A lone tryptophan, set in a loop just ahead of two prolines, was the landmark of this site on the copper-binding protein of Pseudomonas aeruginosa. The binder was an antibody Fv, numbered sequentially along each chain. All structures and binding effects here were computational predictions, with no experiments behind them.

Target: MKTRYLYATLLLALTFGAQAETMPGMAMEDMQTQQAAATATAEGTVKAIAPDRASITVAHGAVPTLRWPPMTMRFKITPEQSHGLTVGDRVTFDFRVDAGAASIVAIRRQ

Starting design: VH: QVQLQQPGAELVKPGASVKVSCKASGYTFTDYNMYWVKQRPGQGLEWIGRIDPEDGETNYNQKFKGKATLTVDKSSSTAYMQLSSLTSEDSAVYYCAIPQFWGGLFQFYWGQGTSVTVSS VL: DIVMTQSQKFMSTSVGDRVSVTCKASQNKKPFRAWYQQKPGQSPKALIYSESTRESGVPDRFTGSGSGTDFTLTISNVQSEDLAEYFCQQVNDDKLTFGAGTKLELK

Co-folded model of the target and the binder:
């Protein structure tokens, strides 16, 4: 039962109701690939930076540890992490994939 | 639960245009590129192109430049592929698909497909 | 551009047999490679991704393997539900490349 955020929210709601015992099968499950977060390192070229600087698009090389091909993909980033980046920059970055979203953990120009 | 909803069939005349929709739900529409694929009866699958739903940037298979135009409507989470100047060679099933990274590993999720029939 | 060739359009088999569907890439790149199953009136269903990893719910009788430009989907102990069309796929630089398909039929 590793859908932590869902369980926390649902458990609080259900502790006031009698329906807690009727939900064992959906408890919880499959939603959370419990170690679902995967981390990796890639290199690539910045193709676009969102106007709010909360995402960047990178044409990245292969990511063998995740069996990703070379592709162009959007990564979530903070404005602080994106500071100083411009379109055309070559970068090396660490990222995490969590629940289908890819987020920059660390990024640096080469 | 991810869904990519496409109309089942489109009947069109030669020389006309058709616009095939792909309505997305169950995920954040702008998180994944949308890919379009053609399948003629008894033949393999051909990549048409892909579109980034955030900014509308496209990348087309050269074979389909001038034939297909990819667009999105972010407010309805819907992607569109327009085919122009239709001929019998355009009669096929057309799929939309998104890459998914469930567990970090790369794979595609496919719509149900739209059967386009061009007949005089 | 990479061309994916499935030289056999049709393969005849019987329930209980072992069959191998082959695919050849025109270049030896180590990109994402996958196998799909398709039944009439349905969208393609992923069987194998990342060359040899089974998709969830795919029976153990399906195995993927590869060496250089050649890769293979092997189906052991063929069942009637496995009679379908099989496509190989490769992804590189946002480009999807597919084989023409191999239809598995009863003898």
């Amino acid at each position: 039962m590793k859908t932590r955020y869902l369980y926390a929210t649902l458990l609080l709601a259900l502790t006031f109701g009698a329906q807690a015992e009727t939900m064992p099968g959906m408890a919880m499950e499959d939603m959370q690939t419990q170690q679902a977060a995967a981390t990796a390192t890639a290199e690539g070229t910045v193709k676009a930076i969102a106007p709010d600087r909360a995402s960047i698009t990178v044409a990245h090389g292969a990511v063998p540890t995740l069996r990703w091909p070379p592709m162009t993909m959007r990564f979530k980033i903070t404005p602080e992490q994106s500071h100083g980046l411009t379109v055309g920059d070559r970068v090396t970055f660490d990222f995490r994939v969590d629940a289908g979203a890819a987020s920059i953990v660390a990024i640096r120009r080469q | 639960q991810v869904q990519l909803q496409q109309p089942g069939a489109e009947l069109v005349k030669p020389g006309a245009s058709v616009k095939v929709s792909c309505k997305a739900s169950g995920y954040t529409f702008t998180d994944y590129n949308m890919y379009w694929v053609k399948q003629r009866p008894g033949q393999g699958l051909e990549w048409i192109g892909r579109i980034d739903p955030e900014d509308g940037e496209t990348n087309y298979n050269q074979k389909f430049k001038g034939k297909a135009t990819l667009t999105v409507d972010k407010s309805s989470s819907t992607a569109y592929m327009q085919l122009s100047s239709l001929t019998s060679e355009d009669s096929a099933v057309y799929y939309c698909a998104i890459p998914q990274f469930w567990g970090g590993l790369f794979q595609f999720y496919w719509g149900q497909g739209t059967s386009v029939t061009v007949s005089s | 551009d990479i061309v994916m060739t499935q030289s056999q359009k049709f393969m005849s088999t019987s329930v209980g047999d072992r069959v191998s569907v082959t695919c050849k890439a025109s270049q030896n790149k180590k990109p994402f490679r996958a196998w799909y199953q398709q039944k009439p009136g349905q969208s393609p269903k992923a069987l194998i991704y990342s060359e040899s990893t089974r998709e969830s719910g795919v029976p153990d009788r399906f195995t993927g393997s590869g060496s250089g430009t050649d890769f293979t989907l092997t189906i052991s102990n063929v069942q009637s539900e496995d009679l379908a069309e099989y496509f190989c796929q490769q992804v590189n630089d946002d480009k999807l490349t597919f084989g023409a398909g191999t239809k598995l039929e009863l003898k």

At the start, heavy-chain CDR-H3 lay against target Leu66, Trp68 and Met71, CDR-H1 and CDR-H2 met target Arg74 and Lys76, and the light chain followed target Arg67 to Thr72. This design was the first running best.

## Variant 1

The variant changing heavy-chain glycine 104 to alanine and light-chain valine 91 to lysine behaved as a severely compromised binder in prediction. No reliable pose emerged. Gly104 had made a backbone hydrogen bond to target Trp68, and Val91 had rested on target Pro69. An added methyl might have strained the loop, or a charge might have suited the proline poorly.

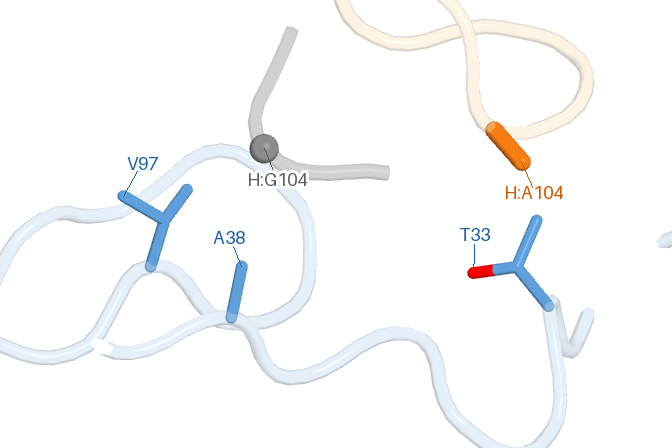
Heavy-chain glycine 104 to alanine, overlaid on the earlier pose near target Thr33, Ala38 and Val97, with old side chains gray, new orange and target residues blue. Each close-up shows one of several predicted models, with close polar atoms joined by dashes; the text follows the consensus of the predictions, so the two can differ.

## Variant 2

Changing heavy-chain glutamine 100 to aspartate, light-chain valine 91 to phenylalanine and light-chain aspartate 94 to glutamate rendered the modelled binder less sticky. Its placement was uncertain. Gln100 had lacked steady contacts, but Asp94 had touched target Met71 and hydrogen-bonded twice to target Thr72. Larger side chains at 91 and 94 may have disturbed that fit.

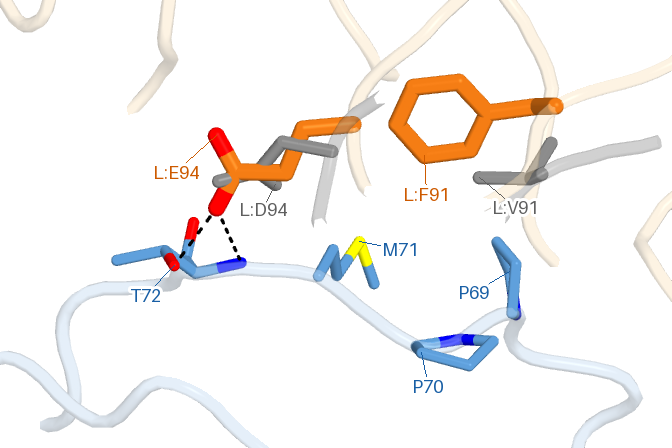
Light-chain aspartate 94 to glutamate and valine 91 to phenylalanine, with target Pro69 through Thr72.

## Variant 3

With heavy-chain arginine 50 changed to aspartate and light-chain aspartate 94 to threonine, the binder was expected to bind less strongly. The pose was again unresolved. Arg50 had only grazed target Thr72, so disturbing Asp94's hydrogen bonds was a plausible cause, though the charge reversal could also have mattered.

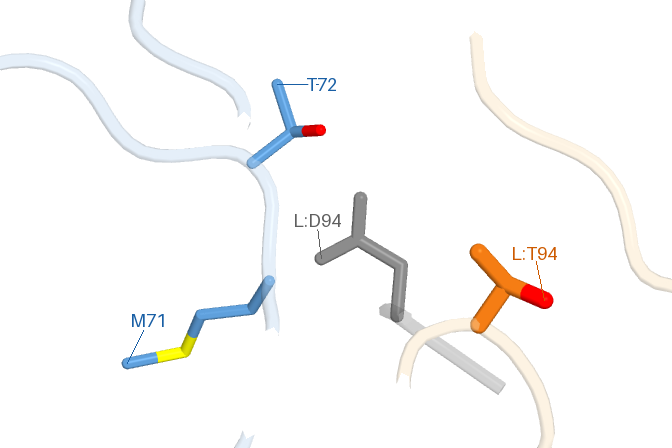
Light-chain aspartate 94 to threonine, overlaid on the earlier pose beside target Met71 and Thr72.

## Variant 4

Taken on its own, light-chain asparagine 92 to tryptophan appeared to favor predicted binding. Asparagine had scarcely reached target Pro70, whereas tryptophan packed against it, as flat aromatic rings often do with proline. The pose shifted, and light-chain Phe32 gained contact with target Trp68. This became the running best.

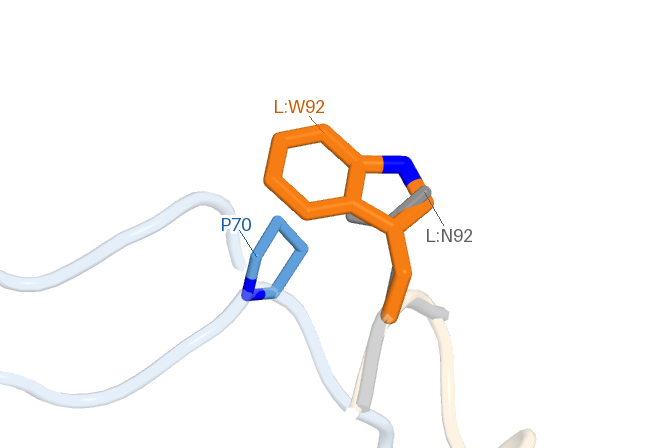
Light-chain asparagine 92 to tryptophan beside target Pro70.

## Variant 5

As for heavy-chain tyrosine 32 to histidine with light-chain threonine 53 to isoleucine, the binder ended up with better predicted binding. His32 kept the hydrogen bond to target Gly100's backbone but lost tyrosine's packing there. Ile53 traded a hydrogen bond to target Arg67 for packing, plausibly along arginine's hydrocarbon stem, and light-chain Ser50 gained a backbone hydrogen bond to that arginine. Neither replacement could be credited separately, and both joined the running best.

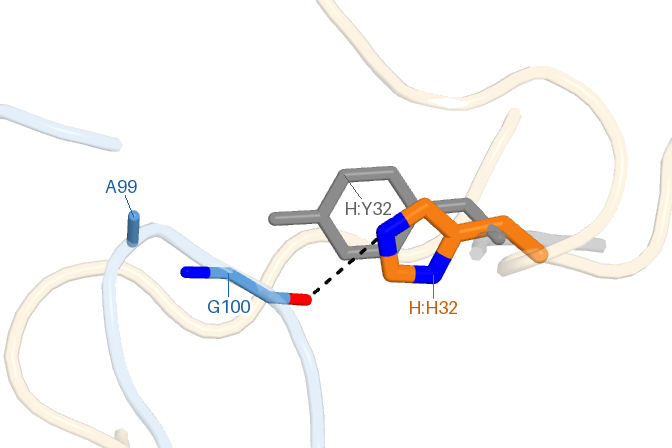
Heavy-chain tyrosine 32 to histidine near target Ala99 and Gly100.

## Variant 6

The variant changing heavy-chain glutamate 54 to aspartate behaved as a poorer binder in the model. The shorter acid still lay against target Arg74 and even added a salt bridge as the pose moved. The contacts did not explain the loss.

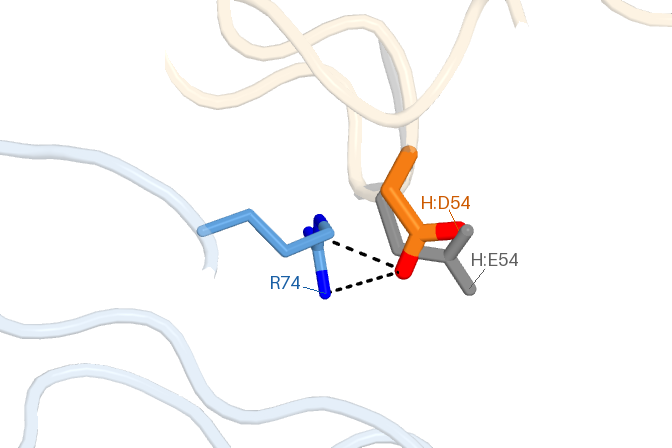
Heavy-chain glutamate 54 to aspartate beside target Arg74, with the old binder overlaid on the new pose.

## Variant 7

Heavy-chain aspartate 52 to glutamate lowered the binder's predicted stickiness. Glutamate retained the salt bridge to target Arg74 and added a hydrogen bond to target Thr57. Perhaps the longer, more flexible side chain fitted less comfortably, but no lost contact accounted for the result.

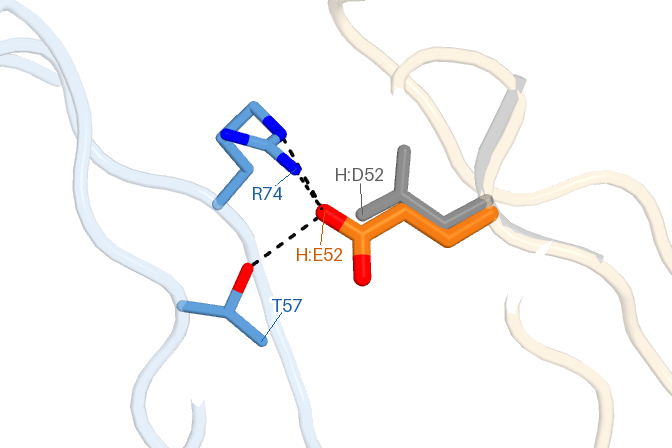
Heavy-chain aspartate 52 to glutamate near target Thr57 and Arg74, with the old binder overlaid.

## Variant 8

Edited by heavy-chain proline 99 to leucine and light-chain phenylalanine 32 to tyrosine, the binder was predicted to bind far less strongly. Leu99 merely brushed target Met71. Phe32 had covered target Ala62, Arg67, Trp68 and Pro69, while tyrosine kept only Pro69. Despite some new contacts, heavy-chain Asp31, His32 and Asp55 lost their bonds to target Lys76, Gly100 and Arg74, respectively. Pro99, with no steady contact itself, may have been holding CDR-H3 in shape.

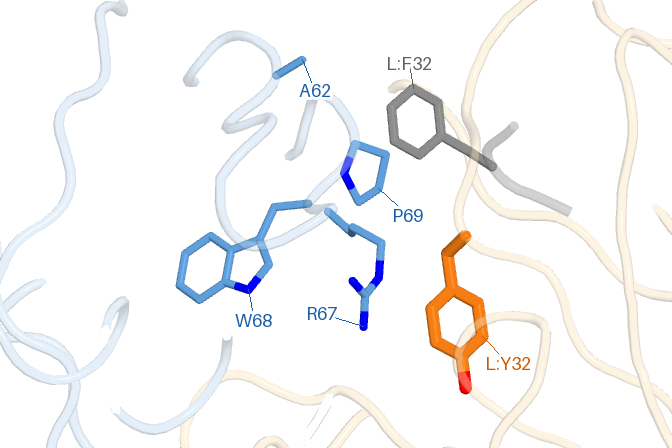
Light-chain phenylalanine 32 to tyrosine, with target Ala62, Arg67, Trp68 and Pro69.

## Variant 9

Taken together, heavy-chain aspartate 31 to asparagine, heavy-chain tryptophan 102 to serine and light-chain phenylalanine 32 to tyrosine appeared to disfavor computed binding. Neutral Asn31 gave up the salt bridge to target Lys76, Ser102 lost tryptophan's packing on target Arg4, and Tyr32 again held only target Pro69. Removing a large ring from CDR-H3 may have contributed.

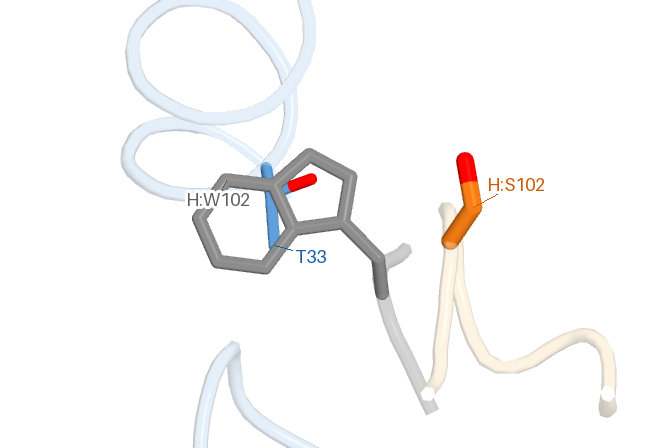
Heavy-chain tryptophan 102 to serine near target Thr33, with the old binder overlaid.

## Variant 10

As for heavy-chain aspartate 52 to phenylalanine, heavy-chain phenylalanine 101 to leucine and light-chain serine 50 to aspartate, predicted binding ended up worse. Phe52 spread over target Thr57 and Thr72 through Arg74, but the salt bridges from heavy-chain 52 and 55 to Arg74 vanished. Leu101 kept target Trp68 and Met73 while losing Val97, and Asp50 let go of target Arg67. The added packing seemed a poor exchange for these losses.

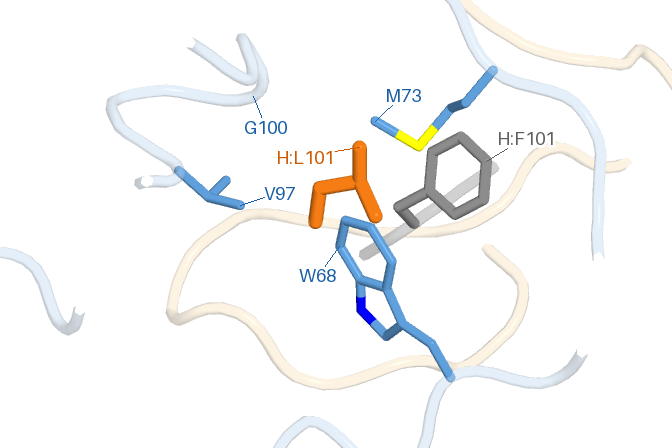
Heavy-chain phenylalanine 101 to leucine, with target Trp68, Met73, Val97 and Gly100.

## Variant 11

The variant changing heavy-chain aspartate 55 to glutamine, light-chain serine 56 to leucine and light-chain tryptophan 92 to tyrosine behaved as a much weaker binder in prediction. Tyr92 still packed against target Pro70, and position 56 made no steady contact either way. Uncharged Gln55 forfeited the salt bridge to target Arg74, the most visible candidate for the decline.

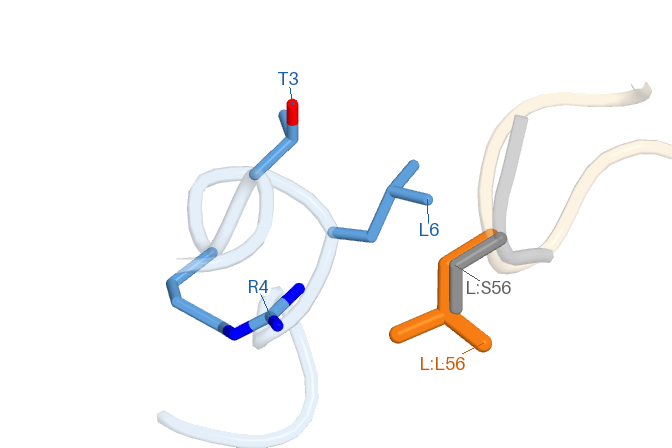
Light-chain serine 56 to leucine near target Thr3, Arg4 and Leu6, with the old binder overlaid.

## Variant 12

Heavy-chain aspartate 55 to proline with light-chain serine 50 to arginine rendered the modelled binder far less sticky. Pro55 touched target Ala48 instead of pairing with Arg74. Arg50 hydrogen-bonded to target Leu66's backbone but lost serine's bond to target Arg67, while placing a like charge against it. Both replacements plausibly worsened the charge match.

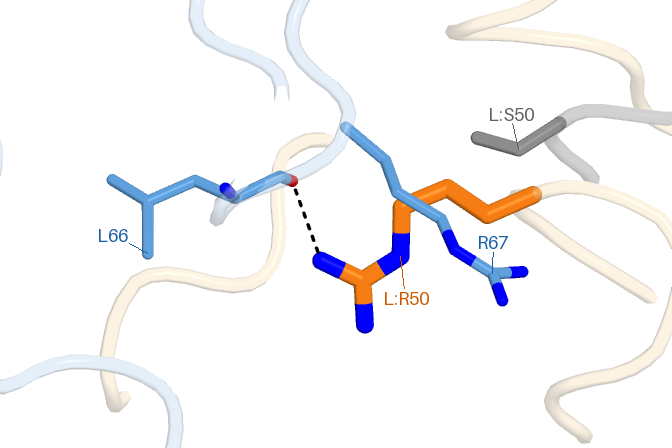
Light-chain serine 50 to arginine beside target Leu66 and Arg67.

## Variant 13

With heavy-chain phenylalanine 101 changed to tyrosine, light-chain serine 50 to aspartate and light-chain glutamate 55 to phenylalanine, the binder was expected to bind less strongly. Tyr101 lost target Val97, as leucine had, and heavy-chain Leu105 left target Leu66. Asp50 exchanged the backbone hydrogen bond to target Arg67 for a salt bridge, while light-chain 55 remained without steady contact. The new charge pair apparently could not compensate.

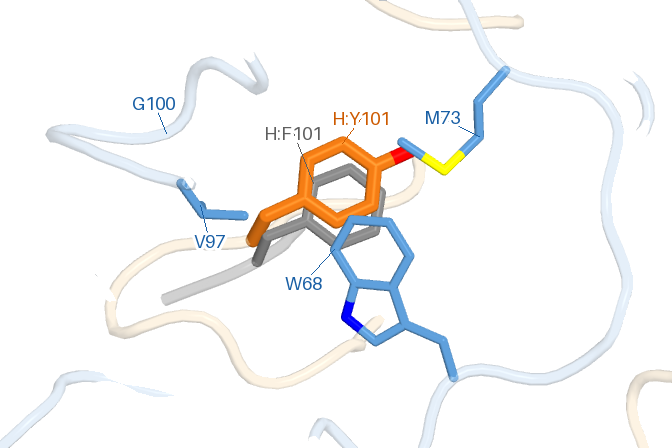
Heavy-chain phenylalanine 101 to tyrosine, with target Trp68, Met73, Val97 and Gly100 and the old binder overlaid.

## Variant 14

As a set, heavy-chain phenylalanine 106 to isoleucine, light-chain serine 56 to leucine and light-chain aspartate 94 to threonine appeared to strongly disfavor predicted binding. No dependable pose was found. Phe106 had spanned target Trp68, Pro69 and Met71, a surface isoleucine might cover poorly, and Asp94 had gripped target Thr72. Either loss could have unseated the binder.

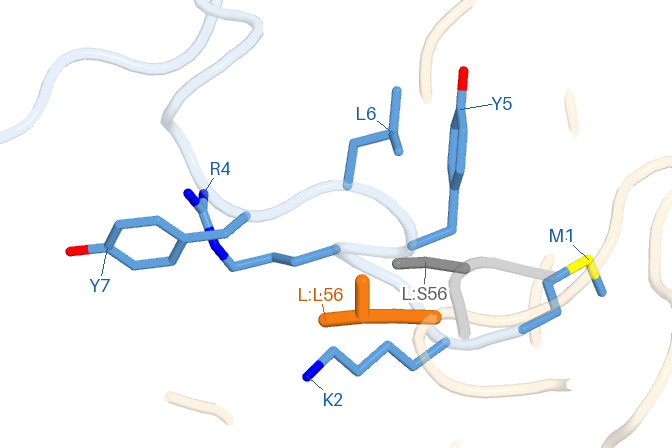
Light-chain serine 56 to leucine, overlaid on the earlier pose near target Met1, Lys2 and Arg4 through Tyr7.

## Variant 15

As for light-chain tyrosine 49 to isoleucine, serine 50 to tyrosine and serine 56 to phenylalanine, the binder ended up with worse predicted binding. Framework position 49 had no steady contact before or after, and Phe56 reached target Tyr7 and Asp30, outside the main site. Tyr50 packed on target Arg67 without serine's backbone hydrogen bond, a possibly costly loss shared by every replacement there.

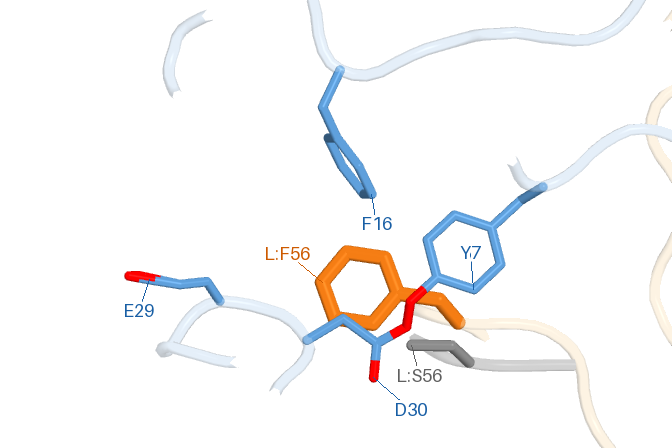
Light-chain serine 56 to phenylalanine near target Tyr7, Phe16, Glu29 and Asp30, with the old binder overlaid.

## Variant 16

The variant changing only light-chain phenylalanine 32 to tyrosine behaved, in prediction, about like the running best, which was retained. Its packing narrowed to target Pro69, while light-chain Ser52 gained a hydrogen bond to target Arg67, perhaps in compensation. This suggested that the declines in variants 8 and 9 had involved their other replacements.

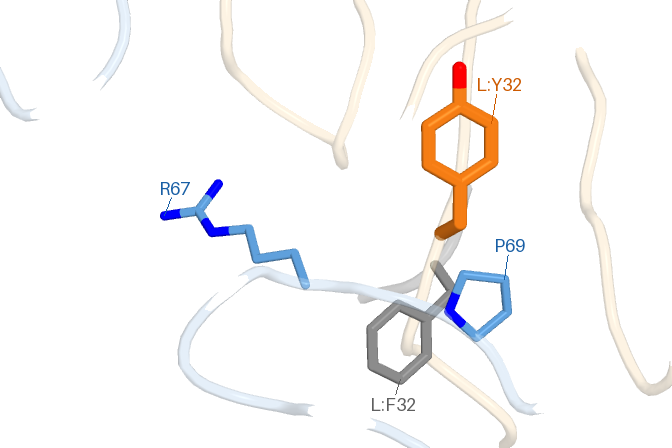
Light-chain phenylalanine 32 to tyrosine beside target Arg67 and Pro69, with the old binder overlaid.

## Variant 17

Heavy-chain aspartate 31 to asparagine, light-chain phenylalanine 32 to tyrosine and light-chain valine 91 to leucine rendered the modelled binder stickier. Asn31 swapped the salt bridge with target Lys76 for a hydrogen bond to target Gly100's backbone. Tyr32 and Leu91 both packed on target Pro69, which heavy-chain Phe106 relinquished, and light-chain Ser52 again bonded to target Arg67. Leucine may have filled the space better than valine, though it was never tested alone. All three entered the running best.

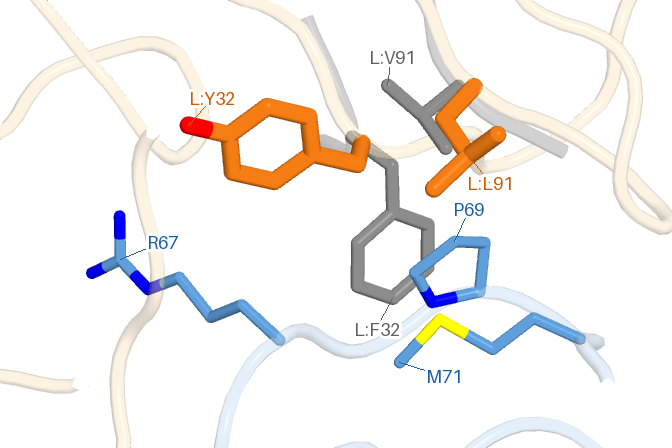
Light-chain phenylalanine 32 to tyrosine and valine 91 to leucine, with target Arg67, Pro69 and Met71 and the old binder overlaid.

## What the target wanted

Variant 17 was the best overall, with a confidently modelled interface and far better predicted binding than the start. It carried heavy-chain Asn31 and His32 and light-chain Tyr32, Ile53, Leu91 and Trp92.

Final design: VH: QVQLQQPGAELVKPGASVKVSCKASGYTFTNHNMYWVKQRPGQGLEWIGRIDPEDGETNYNQKFKGKATLTVDKSSSTAYMQLSSLTSEDSAVYYCAIPQFWGGLFQFYWGQGTSVTVSS VL: DIVMTQSQKFMSTSVGDRVSVTCKASQNKKPYRAWYQQKPGQSPKALIYSESIRESGVPDRFTGSGSGTDFTLTISNVQSEDLAEYFCQQLWDDKLTFGAGTKLELK

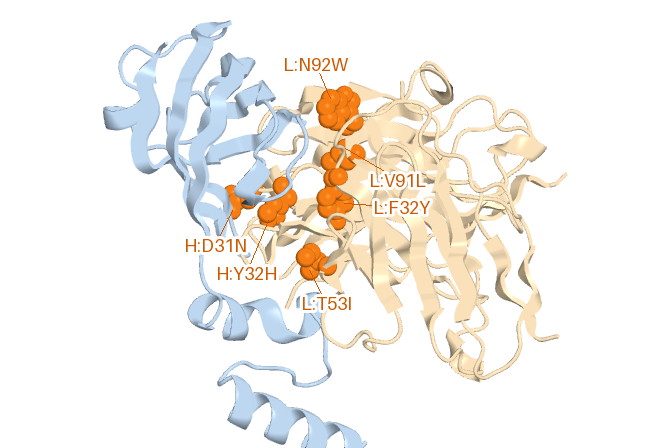
The final complex, with the target pale blue, the binder pale orange and side chains differing from the start as orange spheres.

The predictions favored nonpolar cover for the target's tryptophan and prolines: phenylalanine at heavy-chain 101 against Trp68, Met73 and Val97, leucine at light-chain 91 against Pro69, and tryptophan at light-chain 92 against Pro70. Around this core they favored aspartates at heavy-chain 52 and 55 and glutamate at 54 for target Arg74, aspartate at light-chain 94 for target Thr72, serine at light-chain 50 for target Arg67, and polar side chains at heavy-chain 31 and 32 for target Gly100's backbone. The salt bridge to target Lys76 was dispensable.

The predictions argued against resizing or neutralizing the acids around target Arg74 and, less firmly because replacements came in groups, against disturbing heavy-chain Pro99, Trp102, Gly104 and Phe106 or putting charge or bulk at light-chain 50.